The site on this helix-turn-helix DNA-binding domain protein poses a problem of mixed chemistry. Its largely helical surface sets nonpolar methionine, valine and isoleucine side chains beside small glycine and alanine residues, with asparagines and arginines close by. An antibody Fv has to cover the nonpolar parts while leaving the polar groups with either a partner or access to water.

Target sequence: MSDNQATDGPRFPHVHVELVGQDGNAMSIIGRVAAALRGGGADTREVNQFVNEAMSGDYDNVIATACRWVEVS

Starting Fv: VH: QVQLQESGPGLVAPSQSLSITCTVSGFSLSQYGVNWVRQPPGKGLEWLGMILPKGQAYYNSALKSRLSISKDNSKSQVFLKMNSLHTDDTARYYCARFDALHLDYWGQGTTVTVSS VL: DIVLTQSPASLSASVGETVTITCRASGNIDFFVAWYQQKQGKSPQLLVYYADILADGVPSRFSGSGSGTQYSLKINSLQPDDFGSYYCQHLIQGQTFGGGTKLEIK

Predicted starting complex, target first:
């Protein structure tokens, strides 16, 4: 079950992840965002949702998914 | 029922190439990744690499120059190729389903012996 | 690459005892640890992921814990079917396994 937000912000706007200067490895990006989500109060179901959504596409999908879930810098 | 089954050559000579096929059922390769793991006789598990749903592959850095992982979603098959075999490559080879950063279902494994 | 060091390498215990196996990482792995059980002659099976989440169907006498670089798998009330080898794996940088812990009946 998933909830849709009717805002133009990420699902966890108080969770911030720096991706600049971190390169190319989709798994590393997924892990960093997943760790930030868990530390920012996301439950296991939400973390699994993020991981599976990010893994469902290519590298561009990983970045797009990260931006949908957290504040990326 | 999620299942994975490895099929390989059994015995291979040194310097030759190894090809193993992982056939999956009960899930789609467009939704889940697959990892390859091997275990030499009497030793621990060694991660070889993985392929993600959209076809991106990642490899153990120590073995990357000899490994290739590919798949055919329509056949529900994942392929491992390893070149330039040495007797140290003798092991049981497993494929396992990758779900949310963990390996939740494993095949039975197939033994490959590299010997003259 | 992150290196995982398991201890002990082997352990003897009796049915009914409680044991703890540890996995130490060479750098911070942020709870991205999975634990696998491998019974003799069988494929590995997932027990725990994200350091402390039990996989479906795993008895609650298994539990994981830890943070940063130190993680543990605890098995309460050992059953005969629990003897075998246990492996930790970190899930991100280099997808590596620990060296394993063989748990033997005393």
């Amino acid at each position: 079950m998933s909830d849709n937000q009717a805002t133009d912000g990420p699902r966890f706007p108080h969770v911030h992840v720096e991706l600049v200067g971190q390169d190319g490895n989709a798994m590393s990006i997924i892990g960093r965002v997943a760790a930030a989500l868990r530390g920012g109060g996301a439950d296991t179901r939400e973390v699994n949702q993020f991981v599976n959504e990010a893994m469902s596409g290519d590298y561009d999908n990983v970045i797009a998914t990260a931006c949908r879930w957290v504040e990326v810098s | 029922q999620v299942q994975l089954q490895e099929s390989g050559p059994g015995l291979v000579a040194p310097s030759q190439s190894l090809s193993i096929t992982c056939t999956v059922s009960g899930f789609s390769l467009s939704q889940y990744g697959v990892n390859w793991v091997r275990q030499p006789p009497g030793k621990g598990l060694e991660w070889l690499g993985m392929i993600l749903p959209k076809g991106q592959a990642y490899y153990n850095s120590a073995l990357k120059s000899r490994l290739s992982i590919s798949k055919d979603n329509s056949k529900s098959q994942v392929f491992l190729k390893m070149n330039s075999l040495h007797t140290d490559d003798t092991a049981r080879y497993y494929c396992a389903r990758f779900d949310a950063l963990h390996l939740d279902y494993w095949g039975q494994g197939t033994t490959v012996t590299v010997s003259s | 690459d992150i290196v995982l060091t398991q201890s002990p390498a082997s352990l003897s215990a009796s049915v009914g005892e409680t044991v703890t196996i540890t996995c130490r990482a060479s750098g911070n792995i942020d709870f991205f640890v999975a634990w696998y059980q491998q019974k003799q002659g069988k494929s590995p099976q997932l027990l725990v992921y994200y350091a402390d989440i039990l996989a479906d169907g795993v008895p609650s006498r298994f539990s994981g814990s830890g943070s940063g670089t130190q993680y543990s798998l605890k098995i309460n009330s050992l059953q005969p079917d629990d003897f075998g080898s246990y492996y930790c794996q970190h899930l991100i940088q280099g997808q590596t396994f620990g060296g394993g812990t063989k748990l033997e009946i005393k």

Residues are numbered sequentially along each chain, not by an antibody numbering scheme, and binder residues are marked heavy or light. Every structure and binding outcome described here comes from computational prediction, and none is measured.

Step 1 makes the replacement heavy F98L in CDR-H3, and the modelled interface improves. The original phenylalanine lies against target Met27 and Met55, whereas leucine keeps only Met55. A lost contact does not explain a gain, though a smaller, more flexible nonpolar side chain may let the loop settle more easily. This design becomes the running best.

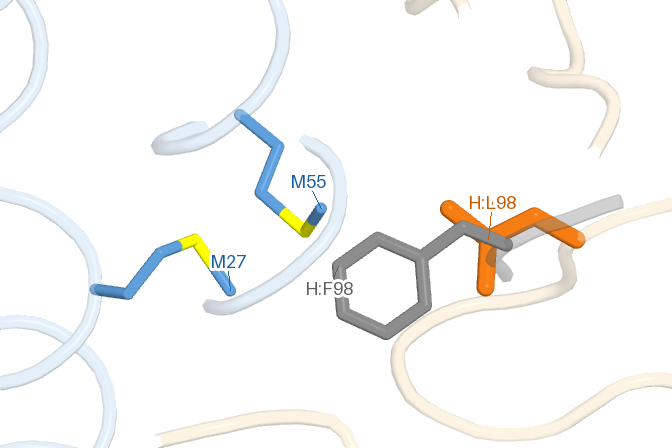
Heavy F98L is shown with the old side chain in gray, the new one in orange, and target Met27 and Met55 in blue. Throughout, dashed lines are the polar contacts of just the one model drawn; the description keeps to bonds found in a majority of the models.

Step 2 tries heavy D99E at the next CDR-H3 position, leaving predicted affinity about the same. Aspartate and glutamate both form a hydrogen bond to target Asn52. The extra methylene group appears to be accommodated without adding anything, and heavy Asp99 stays.

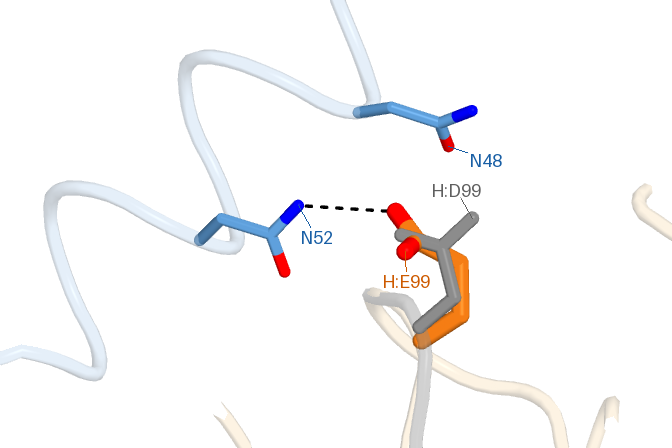
Heavy D99E is shown beside target Asn48 and Asn52.

In step 3, light D52S in CDR-L2 is expected to reduce affinity. Aspartate forms a salt bridge with target Arg38, and serine offers a hydrogen bond in its place. A neutral hydroxyl cannot balance the arginine's positive charge, which probably accounts for the loss. The running best keeps the aspartate.

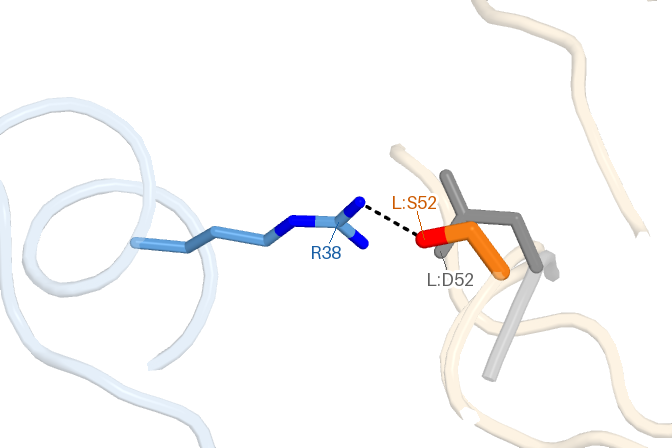
Light D52S is shown with target Arg38.

Step 4 introduces light F31L in CDR-L1, and the modelled interface deteriorates. The phenylalanine spreads across target Ala34, Ala35 and Arg38, while leucine reaches only Arg38. Leucine is also nonpolar, so the difference may lie in how a branched side chain and a flat ring fit this stretch of helix. The replacement is dropped.

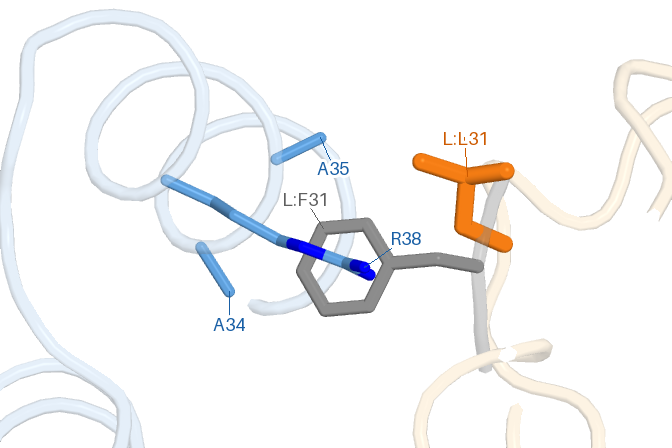
Light F31L appears with target Ala34, Ala35 and Arg38.

Step 5 combines heavy H102N in CDR-H3 with light Q95M in CDR-L3, with no appreciable change in the modelled interface. Heavy His102 only grazes target Asn48, as light Gln95 does target Met27, and neither new residue holds a consistent contact. Both positions seem peripheral, and neither replacement is carried forward.

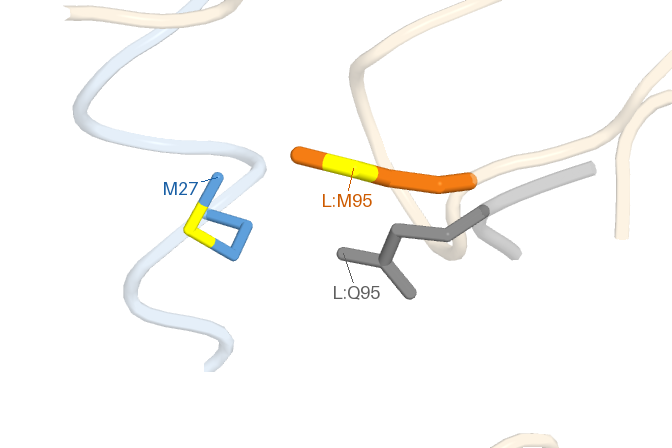
Light Q95M is shown near target Met27.

Step 6 pairs heavy K54P in CDR-H2 with heavy A100D in CDR-H3, a combination expected to reduce affinity. Proline sits more closely against target Ser56 and Gly57 than lysine does. Aspartate preserves the alanine's contacts with target Asn48 and Val51 and its backbone hydrogen bond to Asn52, but light Tyr50 loses its packing against target Asn48. Placing a charge beside a valine could be costly, as could stiffening CDR-H2. The effects cannot be separated, and both replacements are discarded.

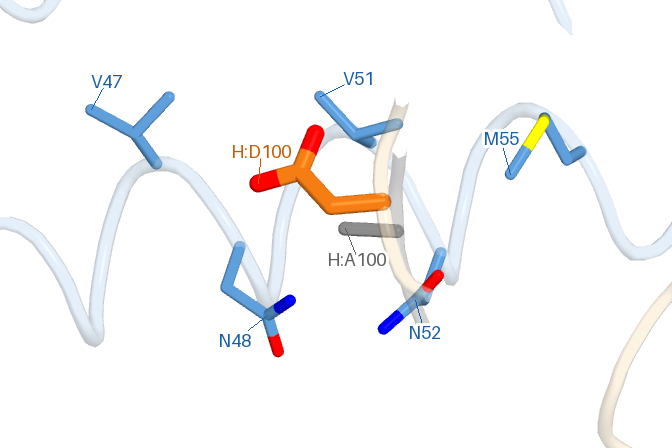
Heavy A100D is shown among target Val47, Asn48, Val51, Asn52 and Met55.

With light F31P and light Q95M together in step 7, the modelled interface deteriorates. Proline retains the contact with target Arg38 but gives up Ala34 and Ala35, and the neighboring light Asp30 also leaves target Ala35. Methionine again loses the glutamine's faint contact with target Met27. Since light Q95M is part of a neutral pair in step 5, proline is the likelier cause, although it is not tested alone. Neither is kept.

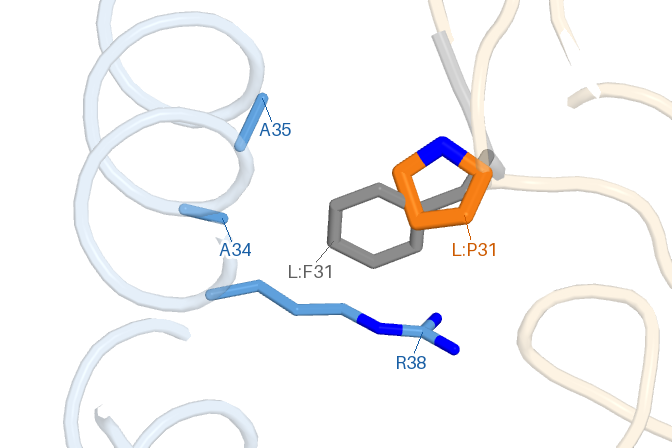
Light F31P is drawn beside target Ala34, Ala35 and Arg38.

Step 8 removes the same side chain altogether with light F31G, and predicted affinity is essentially unchanged. Glycine loses target Ala34 and Ala35 and only brushes Arg38, so the contacts do not explain this tolerance. Uncovering the alanines therefore cannot be the whole reason for the earlier losses at this position, and the backbone freedom of glycine may compensate. Light Phe31 remains.

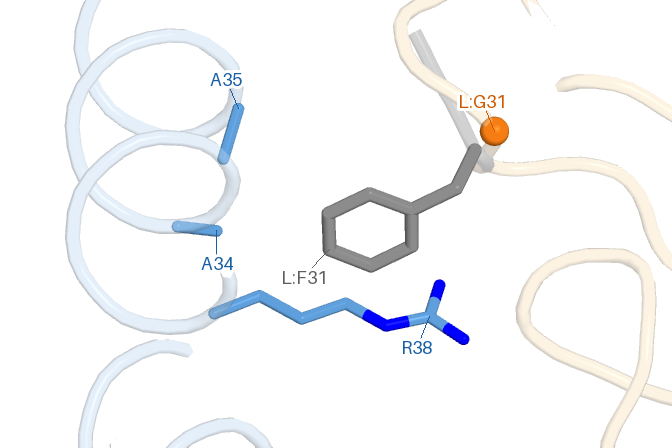
Light F31G is shown with target Ala34, Ala35 and Arg38.

In step 9, heavy L101M in CDR-H3 leaves the modelled interface about as good as before. Leucine meets only target Val51, while methionine also extends to Met27, Ile30 and Met55. The wider reach into this nonpolar patch brings no clear benefit, perhaps because ordering a flexible side chain offsets it. The running best is unchanged.

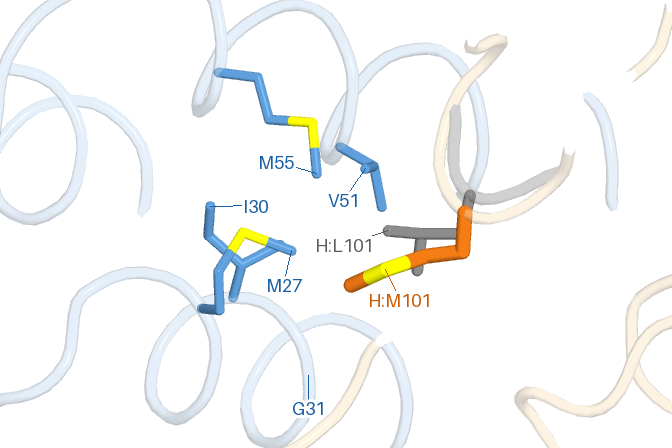
Heavy L101M appears among target Met27, Ile30, Gly31, Val51 and Met55.

Step 10 makes the replacement light F32I in CDR-L1, which is expected to enhance affinity. In the running best, phenylalanine rests against target Gly31 and Ala34, whereas isoleucine touches Gly31 alone. The contacts offer no direct explanation, but glycine leaves the helix backbone exposed, and a more compact side chain may approach it more comfortably. Light F32I is carried forward with heavy F98L.

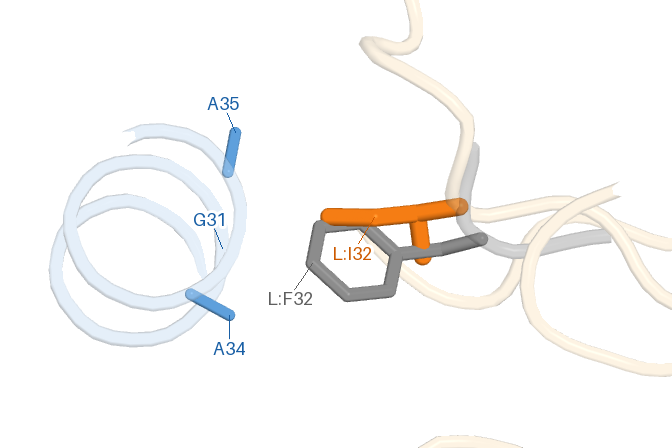
Light F32I is shown beside target Gly31, Ala34 and Ala35.

Step 11 tests light F31M on this new background, and the modelled interface deteriorates. The ring's contacts with target Ala34, Ala35 and Arg38 shrink to a marginal one with Arg38. Like leucine and proline, methionine may burden the loop without providing either the coverage of phenylalanine or the freedom of glycine. Phenylalanine is retained.

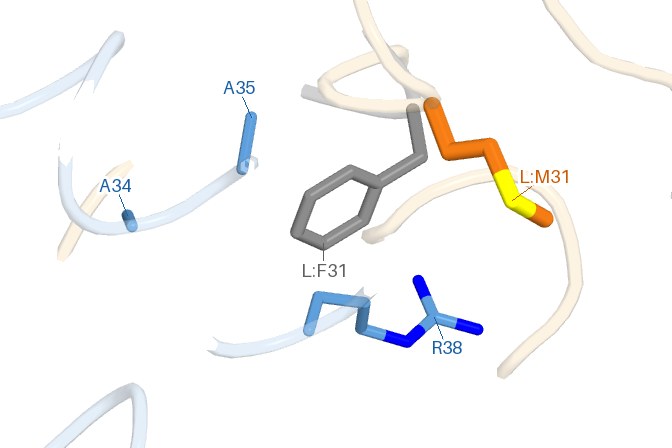
Light F31M is drawn with target Ala34, Ala35 and Arg38.

In step 12, light Y50K in CDR-L2 is expected to reduce affinity greatly. Tyrosine lies along target Thr44, Val47 and Asn48, with a hydrogen bond to Asn48 and a backbone hydrogen bond to Arg38. Lysine preserves these hydrogen bonds, but its packing is confined to Val47. The broad aromatic surface thus appears important, and a positive charge near target Arg38 may add to the penalty. The tyrosine stays.

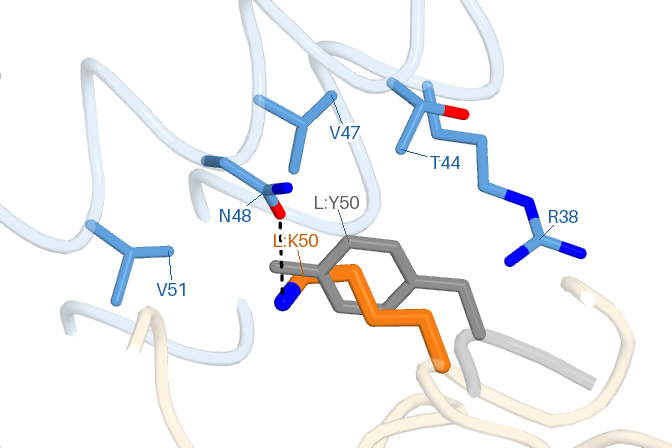
Light Y50K is shown among target Arg38, Thr44, Val47, Asn48 and Val51.

Step 13 combines heavy A100L with the framework replacement light Y49T, and the modelled interface deteriorates sharply. Leucine still meets target Asn48 and Val51, but target Asn52 loses its hydrogen bonds to both the heavy 100 backbone and heavy Asp99. Threonine lacks the tyrosine's contact with target Thr44, and light Ile32 shifts from target Gly31 to Ala34 and Ala35. The pattern suggests that added bulk displaces CDR-H3, though either replacement could contribute. Both are rejected.

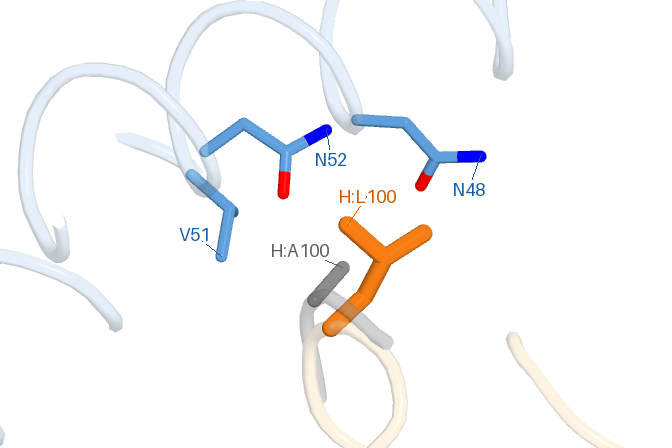
Heavy A100L appears beside target Asn48, Val51 and Asn52.

Step 14 combines heavy L101F with light D30L in CDR-L1, and the modelled interface improves. Phenylalanine keeps the contact with target Val51 and adds Ile30, Gly31 and Met55. Light Leu30 covers target Gly31 and Arg32 as well as Ala35, which aspartate already reaches. Elsewhere, heavy Pro53 gains target Ser56, heavy Leu52 leaves target Met55, and light Ile92 leaves target Met27 and Gly31. Better burial of nonpolar surface is a plausible reason, but neither replacement can be credited alone. Both enter the running best.

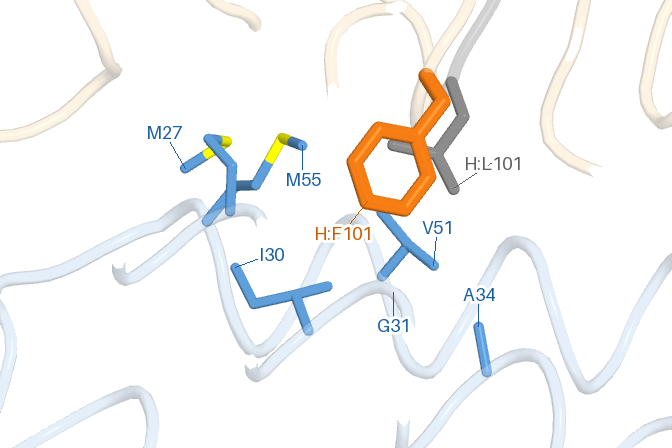
Heavy L101F is shown among target Met27, Ile30, Gly31, Ala34, Val51 and Met55.

Heavy K54Y and the CDR-L3 replacement light L91I, made together in step 15, have little effect on predicted affinity. Tyrosine adds target Asp58 to the lysine's contact with Gly57, while isoleucine gives up a slight contact with target Met27. Light Ile92 regains target Met27, and light Leu30 loses target Gly31. These small exchanges may cancel out, and the pair is not adopted.

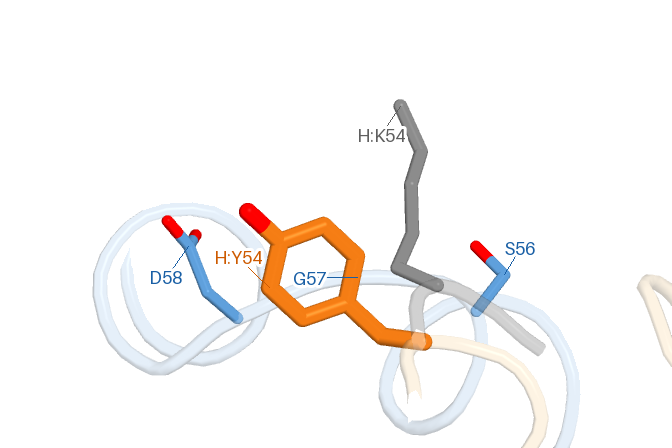
Heavy K54Y is drawn beside target Ser56, Gly57 and Asp58.

Step 16 introduces heavy G33V in CDR-H1, and the modelled interface holds about level. Glycine has no persistent contact with the target, whereas valine reaches target Met55. Heavy Leu98 and Phe101 already lie against that methionine, so further cover may be redundant. Glycine is kept.

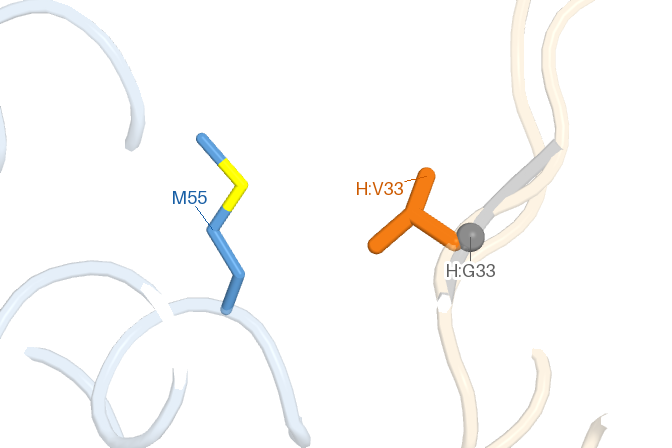
Heavy G33V is shown with target Met55.

In step 17, heavy F101W is expected to reduce affinity. Tryptophan keeps the phenylalanine's contacts with target Ile30, Gly31, Val51 and Met55 and adds Met27, but heavy Pro53 loses target Ser56. The larger ring may overfill the space and push the neighboring loop away. The running best retains phenylalanine.

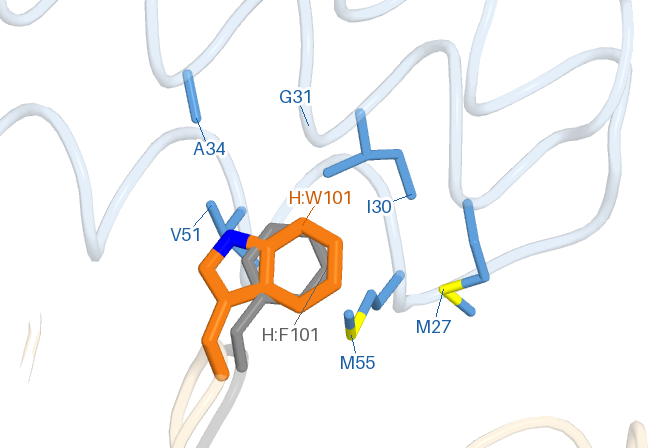
Heavy F101W appears among target Met27, Ile30, Gly31, Ala34, Val51 and Met55.

The best design overall is the one from step 14, which carries heavy F98L and L101F together with light D30L and F32I. Its interface is predicted with confidence, and the combined replacements are expected to enhance affinity greatly over the starting Fv.

Final Fv: VH: QVQLQESGPGLVAPSQSLSITCTVSGFSLSQYGVNWVRQPPGKGLEWLGMILPKGQAYYNSALKSRLSISKDNSKSQVFLKMNSLHTDDTARYYCARLDAFHLDYWGQGTTVTVSS VL: DIVLTQSPASLSASVGETVTITCRASGNILFIVAWYQQKQGKSPQLLVYYADILADGVPSRFSGSGSGTQYSLKINSLQPDDFGSYYCQHLIQGQTFGGGTKLEIK

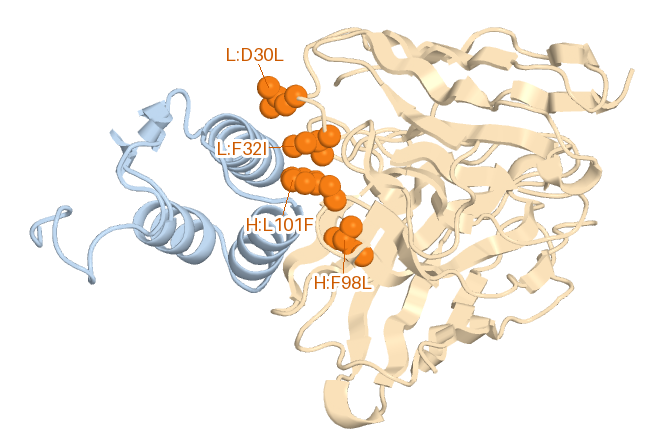
The whole final complex is shown with the target in pale blue, the binder in pale orange, and the side chains that differ from the start as orange spheres.

Against this target, the predictions favor nonpolar side chains of well-matched size supported by specific polar contacts. In CDR-H3, that means leucine at heavy 98 against target Met55 and phenylalanine at heavy 101 over target Ile30, Gly31, Val51 and Met55. In CDR-L1, it means isoleucine at light 32 and leucine at light 30 around target Gly31, with the gain from heavy Phe101 and light Leu30 established only as a pair. Light 31 suits phenylalanine and tolerates glycine. The predictions also favor retaining tyrosine at light 50 along target Thr44, Val47 and Asn48, and a negative charge at light 52 opposite target Arg38. Either acidic residue at heavy 99, next to a small alanine at heavy 100, serves as a partner for target Asn52.

The predictions disfavor lysine at light 50, serine in place of the light 52 salt bridge, leucine or methionine at light 31, and tryptophan at heavy 101. Paired replacements give less certain warnings against proline at light 31 or heavy 54, charge or bulk at heavy 100, and loss of light Tyr49. Touching more of the target is not in itself a reliable route to higher predicted affinity, and how well a side chain fits appears to matter more than how far it reaches.